# A minibinder for a putative prophage protein from Nostocales

Target, a putative prophage protein (possibly a single domain of it): MIDCLTVARYFIIKAYQDGIEAEMTNMKVQKLLYYAQSLYLAMYDQQLFPEEIQAWRYGPVCPPAYRFYSEFEAKQLPIPSQESLSEISEDYKQLLEEVWEYFGGYHAYRLSDKLLCS

Starting minibinder, 92 residues: MKKKGREEYLNALLAALIEAEETLGDKAVEFILKLIDKLRKFRRIIAKIIDDEEERIKLMNIALEELKKNPDIDDEELAELVFKLYEKKKRQ

Computed backbone of the complex, before any changes:
Amino acid sequence: MIDCLTVARYFIIKAYQDGIEAEMTNMKVQKLLYYAQSLYLAMYDQQLFPEEIQAWRYGPVCPPAYRFYSEFEAKQLPIPSQESLSEISEDYKQLLEEVWEYFGGYHAYRLSDKLLCS
Amino acid sequence: MKKKGREEYLNALLAALIEAEETLGDKAVEFILKLIDKLRKFRRIIAKIIDDEEERIKLMNIALEELKKNPDIDDEELAELVFKLYEKKKRQ
Repeated sequence: MIDCLTVARYFIIKAYQDGIEAEMTNMKVQKLLYYAQSLYLAMYDQQLFPEEIQAWRYGPVCPPAYRFYSEFEAKQLPIPSQESLSEISEDYKQLLEEVWEYFGGYHAYRLSDKLLCS
Repeated sequence: MKKKGREEYLNALLAALIEAEETLGDKAVEFILKLIDKLRKFRRIIAKIIDDEEERIKLMNIALEELKKNPDIDDEELAELVFKLYEKKKRQ
């Protein structure tokens, strides 16, 4: 189990690496955390991170992560330290890479491009 | 081989979520939460019955495919249908 801020930092770093950091706001991070947690729950019936997802008016939110990034309001988030990524085990990394691949750019067709047919 | 079944399930989940985002807009979150809840409930049912993780993943893949066809299916009805299909596939 890893904490929600470690997962958030992973996604923010990915956005900078992919040149789309301008789209990484607190609310986009919340959506990505929601997908990552939901997928892990669907895969293993276990939490990816221990922090709670709550249903807020504008969608699902992880309150500790939301509060941590709240000072940036709706603006682009700053790049975090990349050292936090070294603590993510390879098993978690695989899930997070797939979440980013599918939802970082919001491309369903990119799913086709990434499919390795059996 | 075991990685292939799990990878198939993850990819199918991702495809379902992105399709929901593209087609349902603001309602996608509600749909996704419902889908995940049904999959979790089903996984808890099969965890009591099936010890082999590889077989549990096969059941989860079937459950996801049936939920894509009928997202509002009752949880017990889903379980009955999925086990029926699972047993049919095991007849070799």

The site was mostly helical, with a hydrophobic stretch formed by target L39, A42, M43, Y102 and F103. Binder helix 1 lay along it through Y9, L10, L13, L14, L17 and I18, while binder E21 met target K31 and Y35. Binder helix 2 ran from target Y34 and P60, past S38 and L41, to the loop residue D45, which formed salt bridges with binder R40 and R44.

All structures and changes in binding described here came from computation, not experiment. Each design was made from the best one so far, called the template, and compared with it.

## Helix 1 and the target's aromatic residues

N11V/E21R scored far below the starting design. In helix 1, binder N11 had only grazed target E98 and Y102, whereas E21 had made a salt bridge with target K31 and a hydrogen bond to Y35. Arginine would bring a positive charge close to that lysine, a plausible cost, but no reliable complex emerged and neither replacement could be singled out.

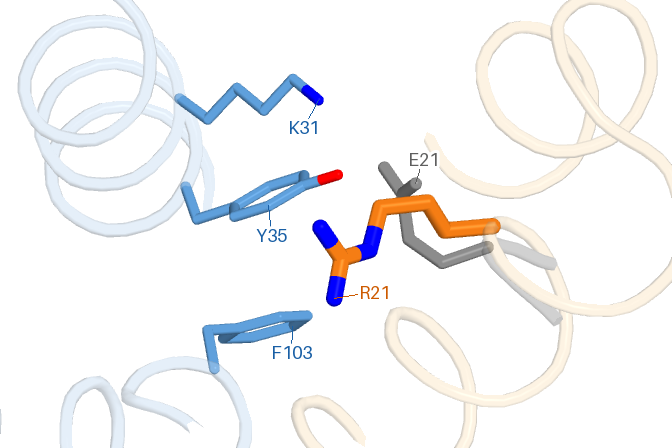
Binder E21R beside target K31, Y35 and F103, with the old side chain gray, the new one orange and target residues blue. These views use one predicted model apiece and draw its polar contacts as dashes; the text goes by what most predictions agree on, which may be fewer bonds.

E21H/I32P also came out far behind in the prediction, and its placement on the target was uncertain. Histidine removed the binder's negative charge near target K31. Proline replaced a helix 2 residue that had rested against target Y34 and, lacking a backbone amide hydrogen, may have distorted that helix. Either change could have been responsible.

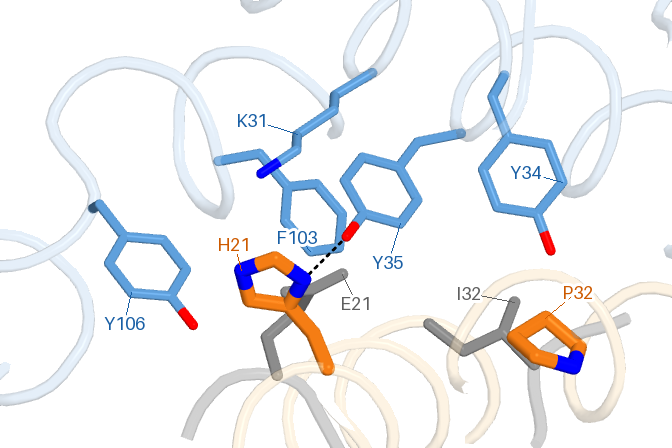
Binder E21H and I32P with target K31, Y34, Y35 and F103.

I18L was predicted to strengthen binding and became the template. In binder helix 1, the isoleucine had touched target Y102 and F103; leucine kept F103 and exchanged Y102 for L111. Leucine branches farther from the backbone and generally suits helices better, so it may have fitted this hydrophobic patch more comfortably.

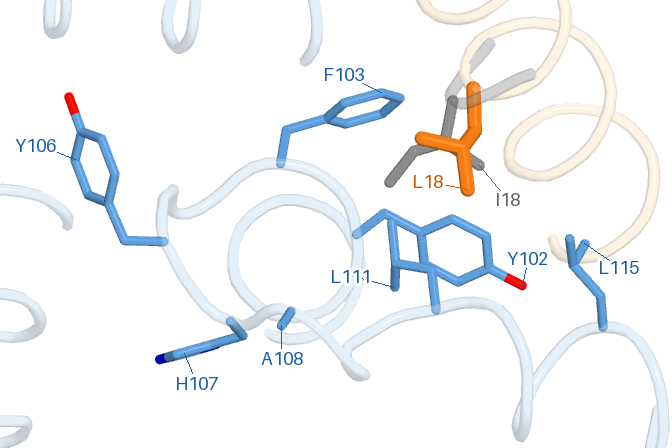
Binder I18L among target Y102, F103, H107 and L111.

## Around target M43 and D45

L10F/R40E scored far below the new template. Binder L10, in helix 1, had nestled against target M43, L95 and E98, while R40, in helix 2, had lain on target L41 and paired with D45. A rigid ring might have crowded the first site, and glutamate might have repelled D45, but there was no dependable structure in which to check either idea.

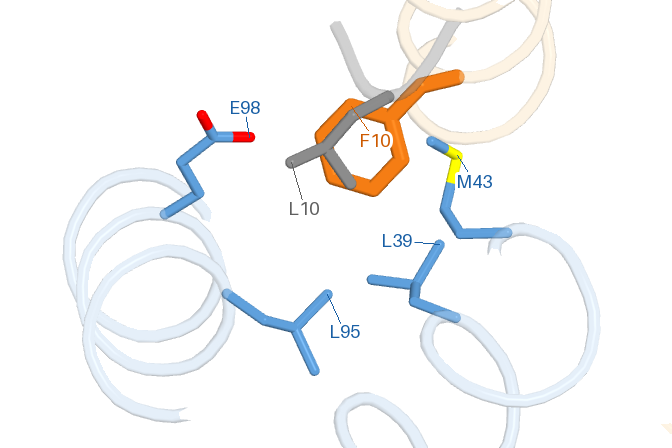
Binder L10F facing target L39, M43, L95 and E98.

R40K/R43V, both in helix 2, was predicted to destabilize the complex greatly. Binder K40 still touched target L41 but, despite its positive charge, made no salt bridge with D45. Binder V43 met target D45 instead of M43 and Y44, and binder L13 lost target A42 and M43. The shorter side chains perhaps held this end of the interface less well, though their separate effects were unknown.

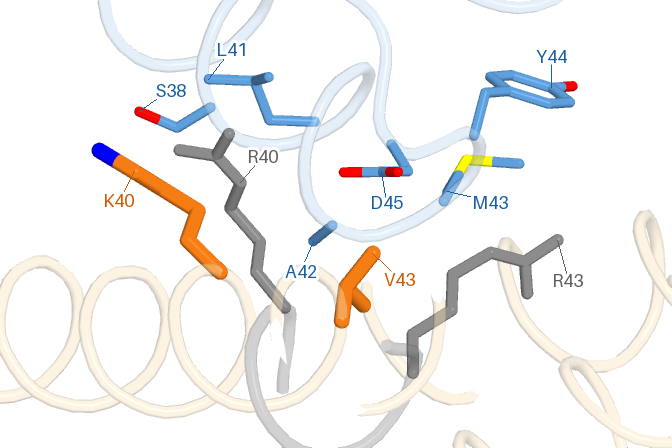
Binder R40K and R43V near target L41, M43, Y44 and D45.

I32L/R40E fell far behind in the prediction and gave no trustworthy bound arrangement. It altered the binder side chain lying on target Y34 and again reversed the charge facing target D45. Repulsion between the two acids would fit both designs containing R40E, although each carried a second replacement.

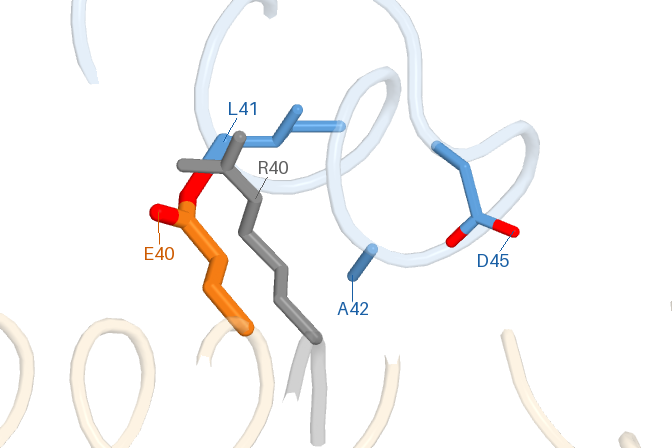
Binder R40E with target L41, A42 and D45.

L10M scored above the template and was carried forward with I18L. The methionine retained target M43, L95 and E98 and also reached L39. Elsewhere, binder L13 lost target M43, and binder L17 lost target L39. A flexible, unbranched chain probably followed this surface better than leucine, and perhaps better than the phenylalanine tried earlier in a pair.

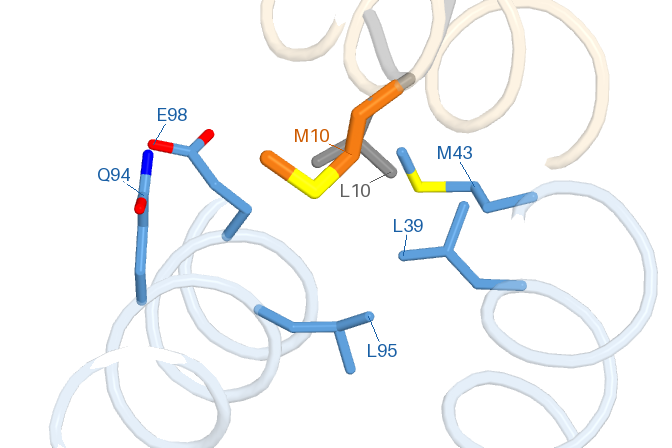
Binder L10M among target L39, M43, Q94, L95 and E98.

L14F/R40K was predicted to weaken binding sharply. In helix 1, binder F14 kept the leucine's contacts with target L39, E98, V99, Y102 and F103 and added L95, while K40 again lacked the salt bridge to target D45. Binder L17 and L33 gained contacts, but binder M10 lost target L39 and binder R43 lost target Y44. The added packing seemingly could not offset the lost pairing or the rearrangement around a larger ring.

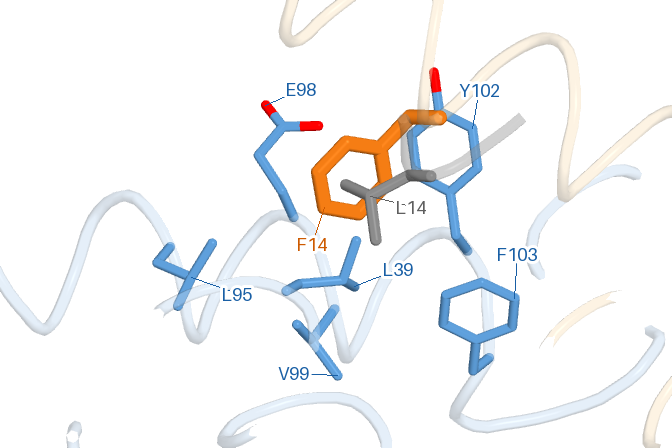
Binder L14F surrounded by target L39, L95, E98, V99, Y102 and F103.

## The flanks at target Y34, Y35 and D45

E21Y, made alone, scored far below the template. The binder's new tyrosine still lay against target Y35 but did not reproduce the glutamate's hydrogen bond. At the other end of the site, binder R43 and R44 stopped packing against target M43 and D45, respectively. These distant losses suggested that the bulky ring had shifted how the binder sat.

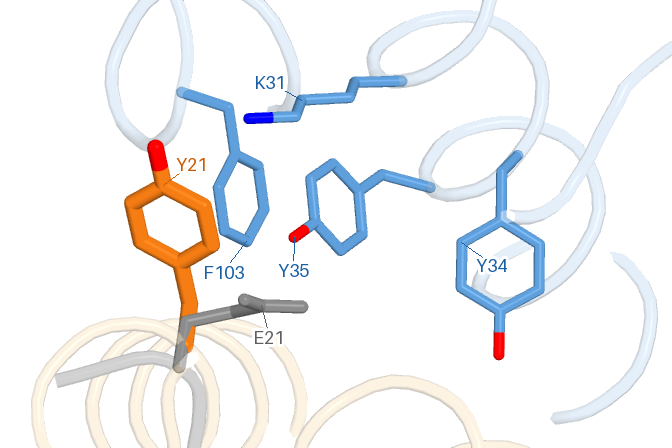
Binder E21Y next to target K31, Y34, Y35 and F103.

R40I came out behind in the prediction. Isoleucine preserved the hydrophobic contact with target L41 but gave up both packing and the salt bridge with D45, and binder R43 no longer packed against target M43. Covering L41 was apparently only part of this position's role, with a polar tip needed to engage the aspartate.

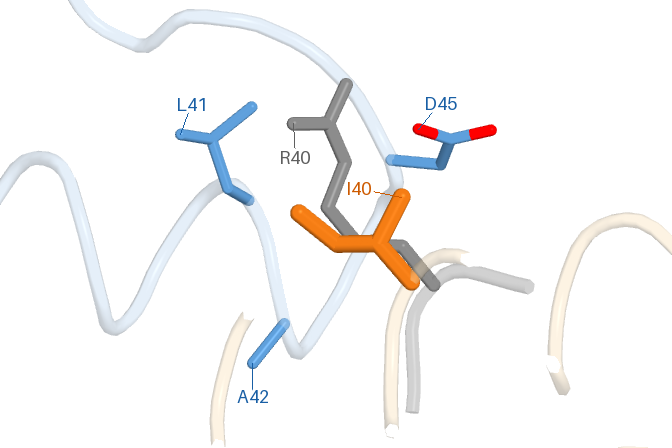
Binder R40I opposite target L41, A42 and D45.

I32L on its own was predicted to destabilize the complex. Both binder side chains rested on target Y34, so the contacts did not explain the difference. The same exchange had helped at binder position 18, showing how much a conservative replacement can depend on its surroundings.

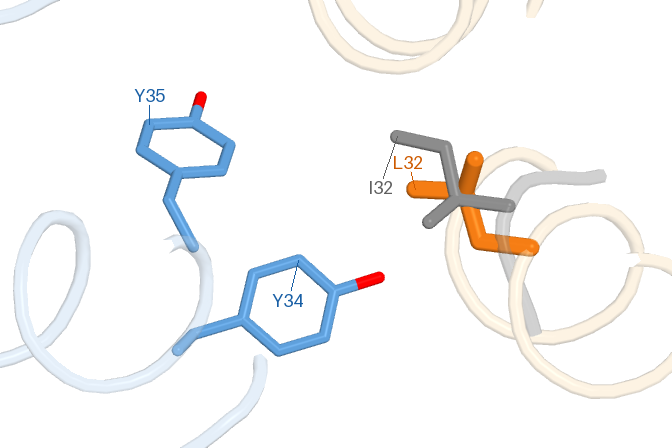
Binder I32L alongside target Y34 and Y35.

E21M/R43V scored far below the template and could not be placed on the target with confidence. Binder E21 had hydrogen-bonded to target Y35, and binder R43 had bonded to the backbone of target M43 while leaning on M43 and Y44. Nonpolar side chains could replace neither bond, which may have loosened both flanks at once.

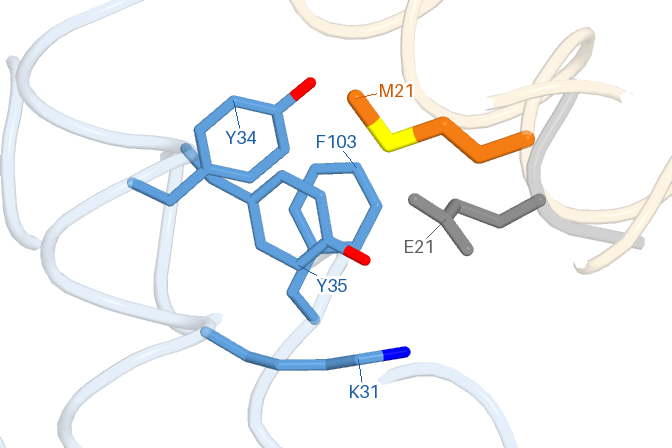
Binder E21M, laid onto the earlier design's pose, with target K31, Y34, Y35 and F103.

## The rim and centre of the site

K2M/I57F was predicted to stabilize the complex, and both replacements joined the template. Binder position 2, in a loop, had no lasting contact with the target before or after. In helix 3, I57 had none either, but F57 reached target M43 and Y44. Binder R6 traded packing on target M43 for a hydrogen bond to Y44, and the binder's own L39 met target A42. A ring against methionine and tyrosine seemed the likelier source of the gain, but I57F was never tested alone.

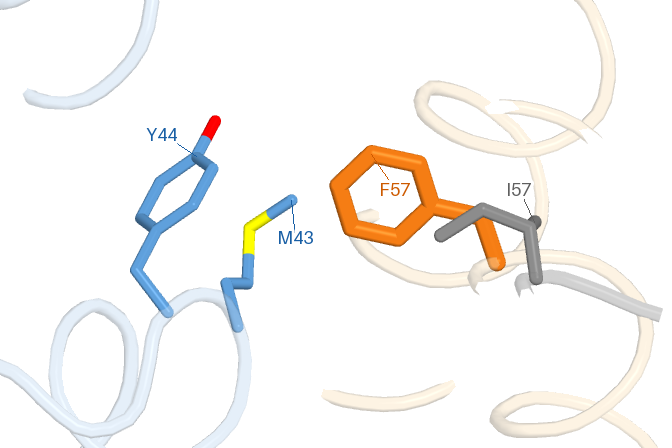
Binder I57F with target M43 and Y44.

L17K/I32L came out far behind this template in the prediction. Binder L17, in helix 1, had only brushed target S38 and F103, and lysine found no stable partner. Binder L32 touched target Y34, Y35, L39 and F103, but the whole binder had docked differently. A charge beside the hydrophobic centre may have disfavored the old arrangement, adding to the cost already seen for I32L.

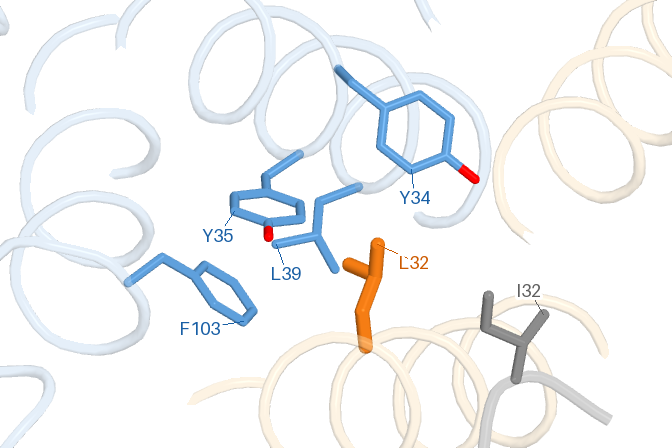
Binder I32L near target Y34, Y35, L39 and F103, with the old binder laid onto the new pose.

R40Q scored about level with the template, which kept its arginine. Glutamine lay against target L41 and D45 as before and replaced the salt bridge with a hydrogen bond. Since lysine and isoleucine had both lost D45, making a polar contact with that target residue appeared to matter more than carrying a positive charge.

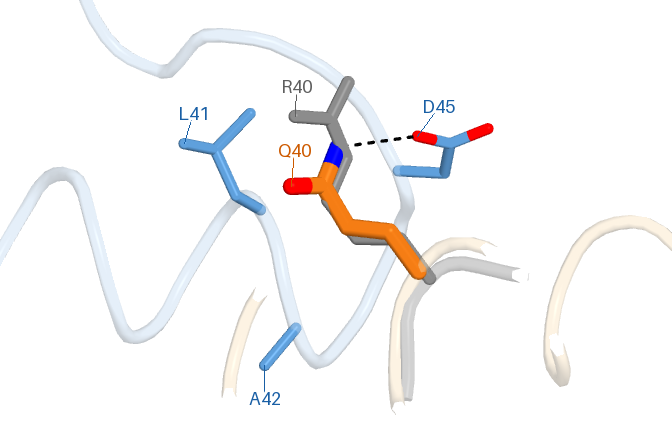
Binder R40Q beside target L41, A42 and D45.

V29I/I36L, in helix 2, was predicted to weaken binding. Binder I29 added target G59 to the existing contact with P60, and binder L36 kept target S38 and A42. The only loss was between binder L39 and target A42. The altered shapes may have seated the helix less well, but the contacts offered little explanation.

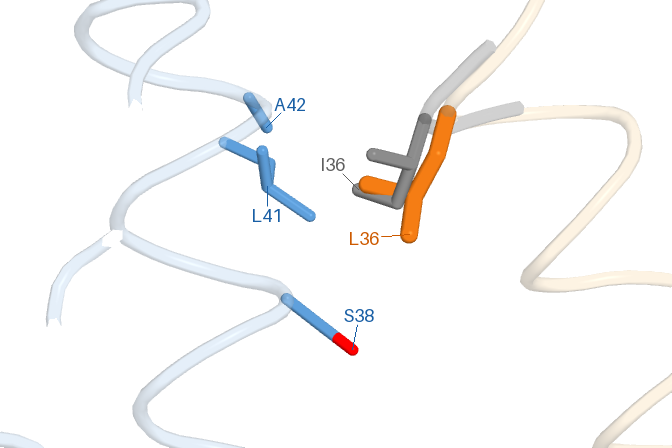
Binder I36L facing target S38, L41 and A42.

L13V/L33D came out ahead in the prediction and became the template. In helix 1, the smaller V13 retained target L39 and A42. In helix 2, L33 had made no persistent contact, whereas D33 hydrogen-bonded to target Y34. Binder N11 gained packing and a hydrogen bond with target Y102, and binder L17 settled on target F103, while binder I36 and L39 left target A42. Aspartate suits a tyrosine hydroxyl, and valine may have let helix 1 sit closer, but the two contributions were not separated.

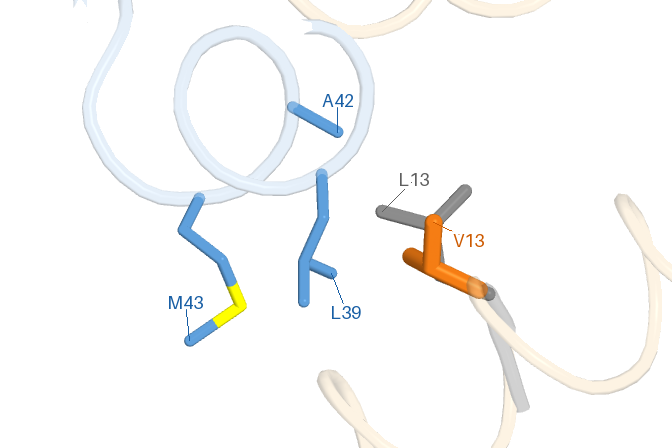
Binder L13V with target L39, A42 and M43.

E21S left predicted binding essentially unchanged and was not adopted. The serine lost the hydrogen bond to target Y35 and only skimmed Y35 and F103. That bond therefore seemed dispensable, at least in this template, and the earlier result with E21Y may have owed more to bulk than to the loss of glutamate.

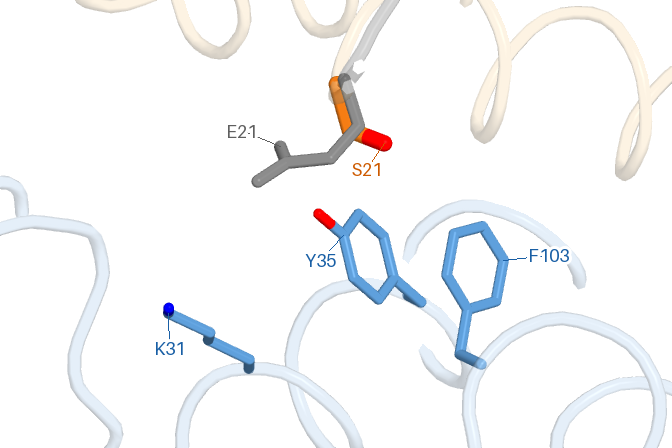
Binder E21S near target K31, Y35 and F103.

## The whole interface

The best design carried K2M/L10M/L13V/I18L/L33D/I57F. It scored far above the start, and its interface was predicted with confidence.

Final sequence: MMKKGREEYMNAVLAALLEAEETLGDKAVEFIDKLIDKLRKFRRIIAKIIDDEEERFKLMNIALEELKKNPDIDDEELAELVFKLYEKKKRQ

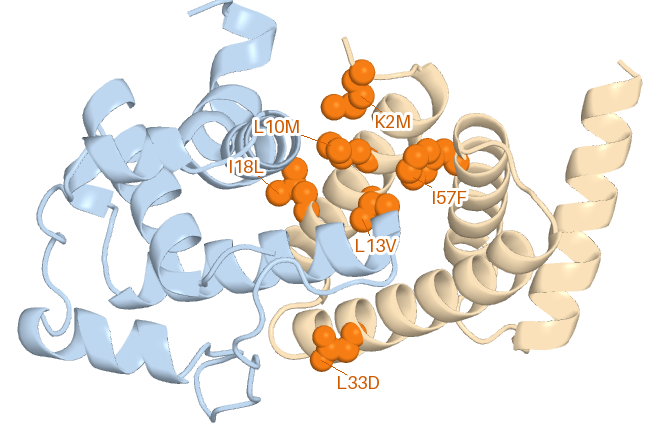
The final complex, with the target pale blue, the binder pale orange and the side chains that differ from the start as orange spheres.

The predictions favored a hydrophobic face on binder helix 1, with M10, V13, L14, L17 and L18 covering target L39, A42, M43, L95, V99, Y102 and F103. Flexible methionine at 10 and leucine at 18 had the clearest support, since each helped alone. On binder helix 2, isoleucine at 32 was preferred to leucine against target Y34. An aromatic residue at binder 57, against target M43 and Y44, and a hydrogen-bond acceptor at binder 33, for target Y34, each belonged to a favorable pair.

At the edges, the predictions favored a binder residue at 40 that could lie on target L41 and bond to D45, as arginine and glutamine did. Binder R6, Y9, N11, R43 and R44 supplied further polar contacts, though none was varied alone. At binder 21, glutamate or the small serine served about equally well.

The clearest replacements to avoid were tyrosine at binder 21, leucine at 32 and isoleucine at 40. Other large residues at 21, phenylalanine at 10 or 14, valine at 11 or 43, lysine at 17 or 40, glutamate at 40 and proline at 32 appeared only in pairs that scored far below their templates, so the case against each was less certain.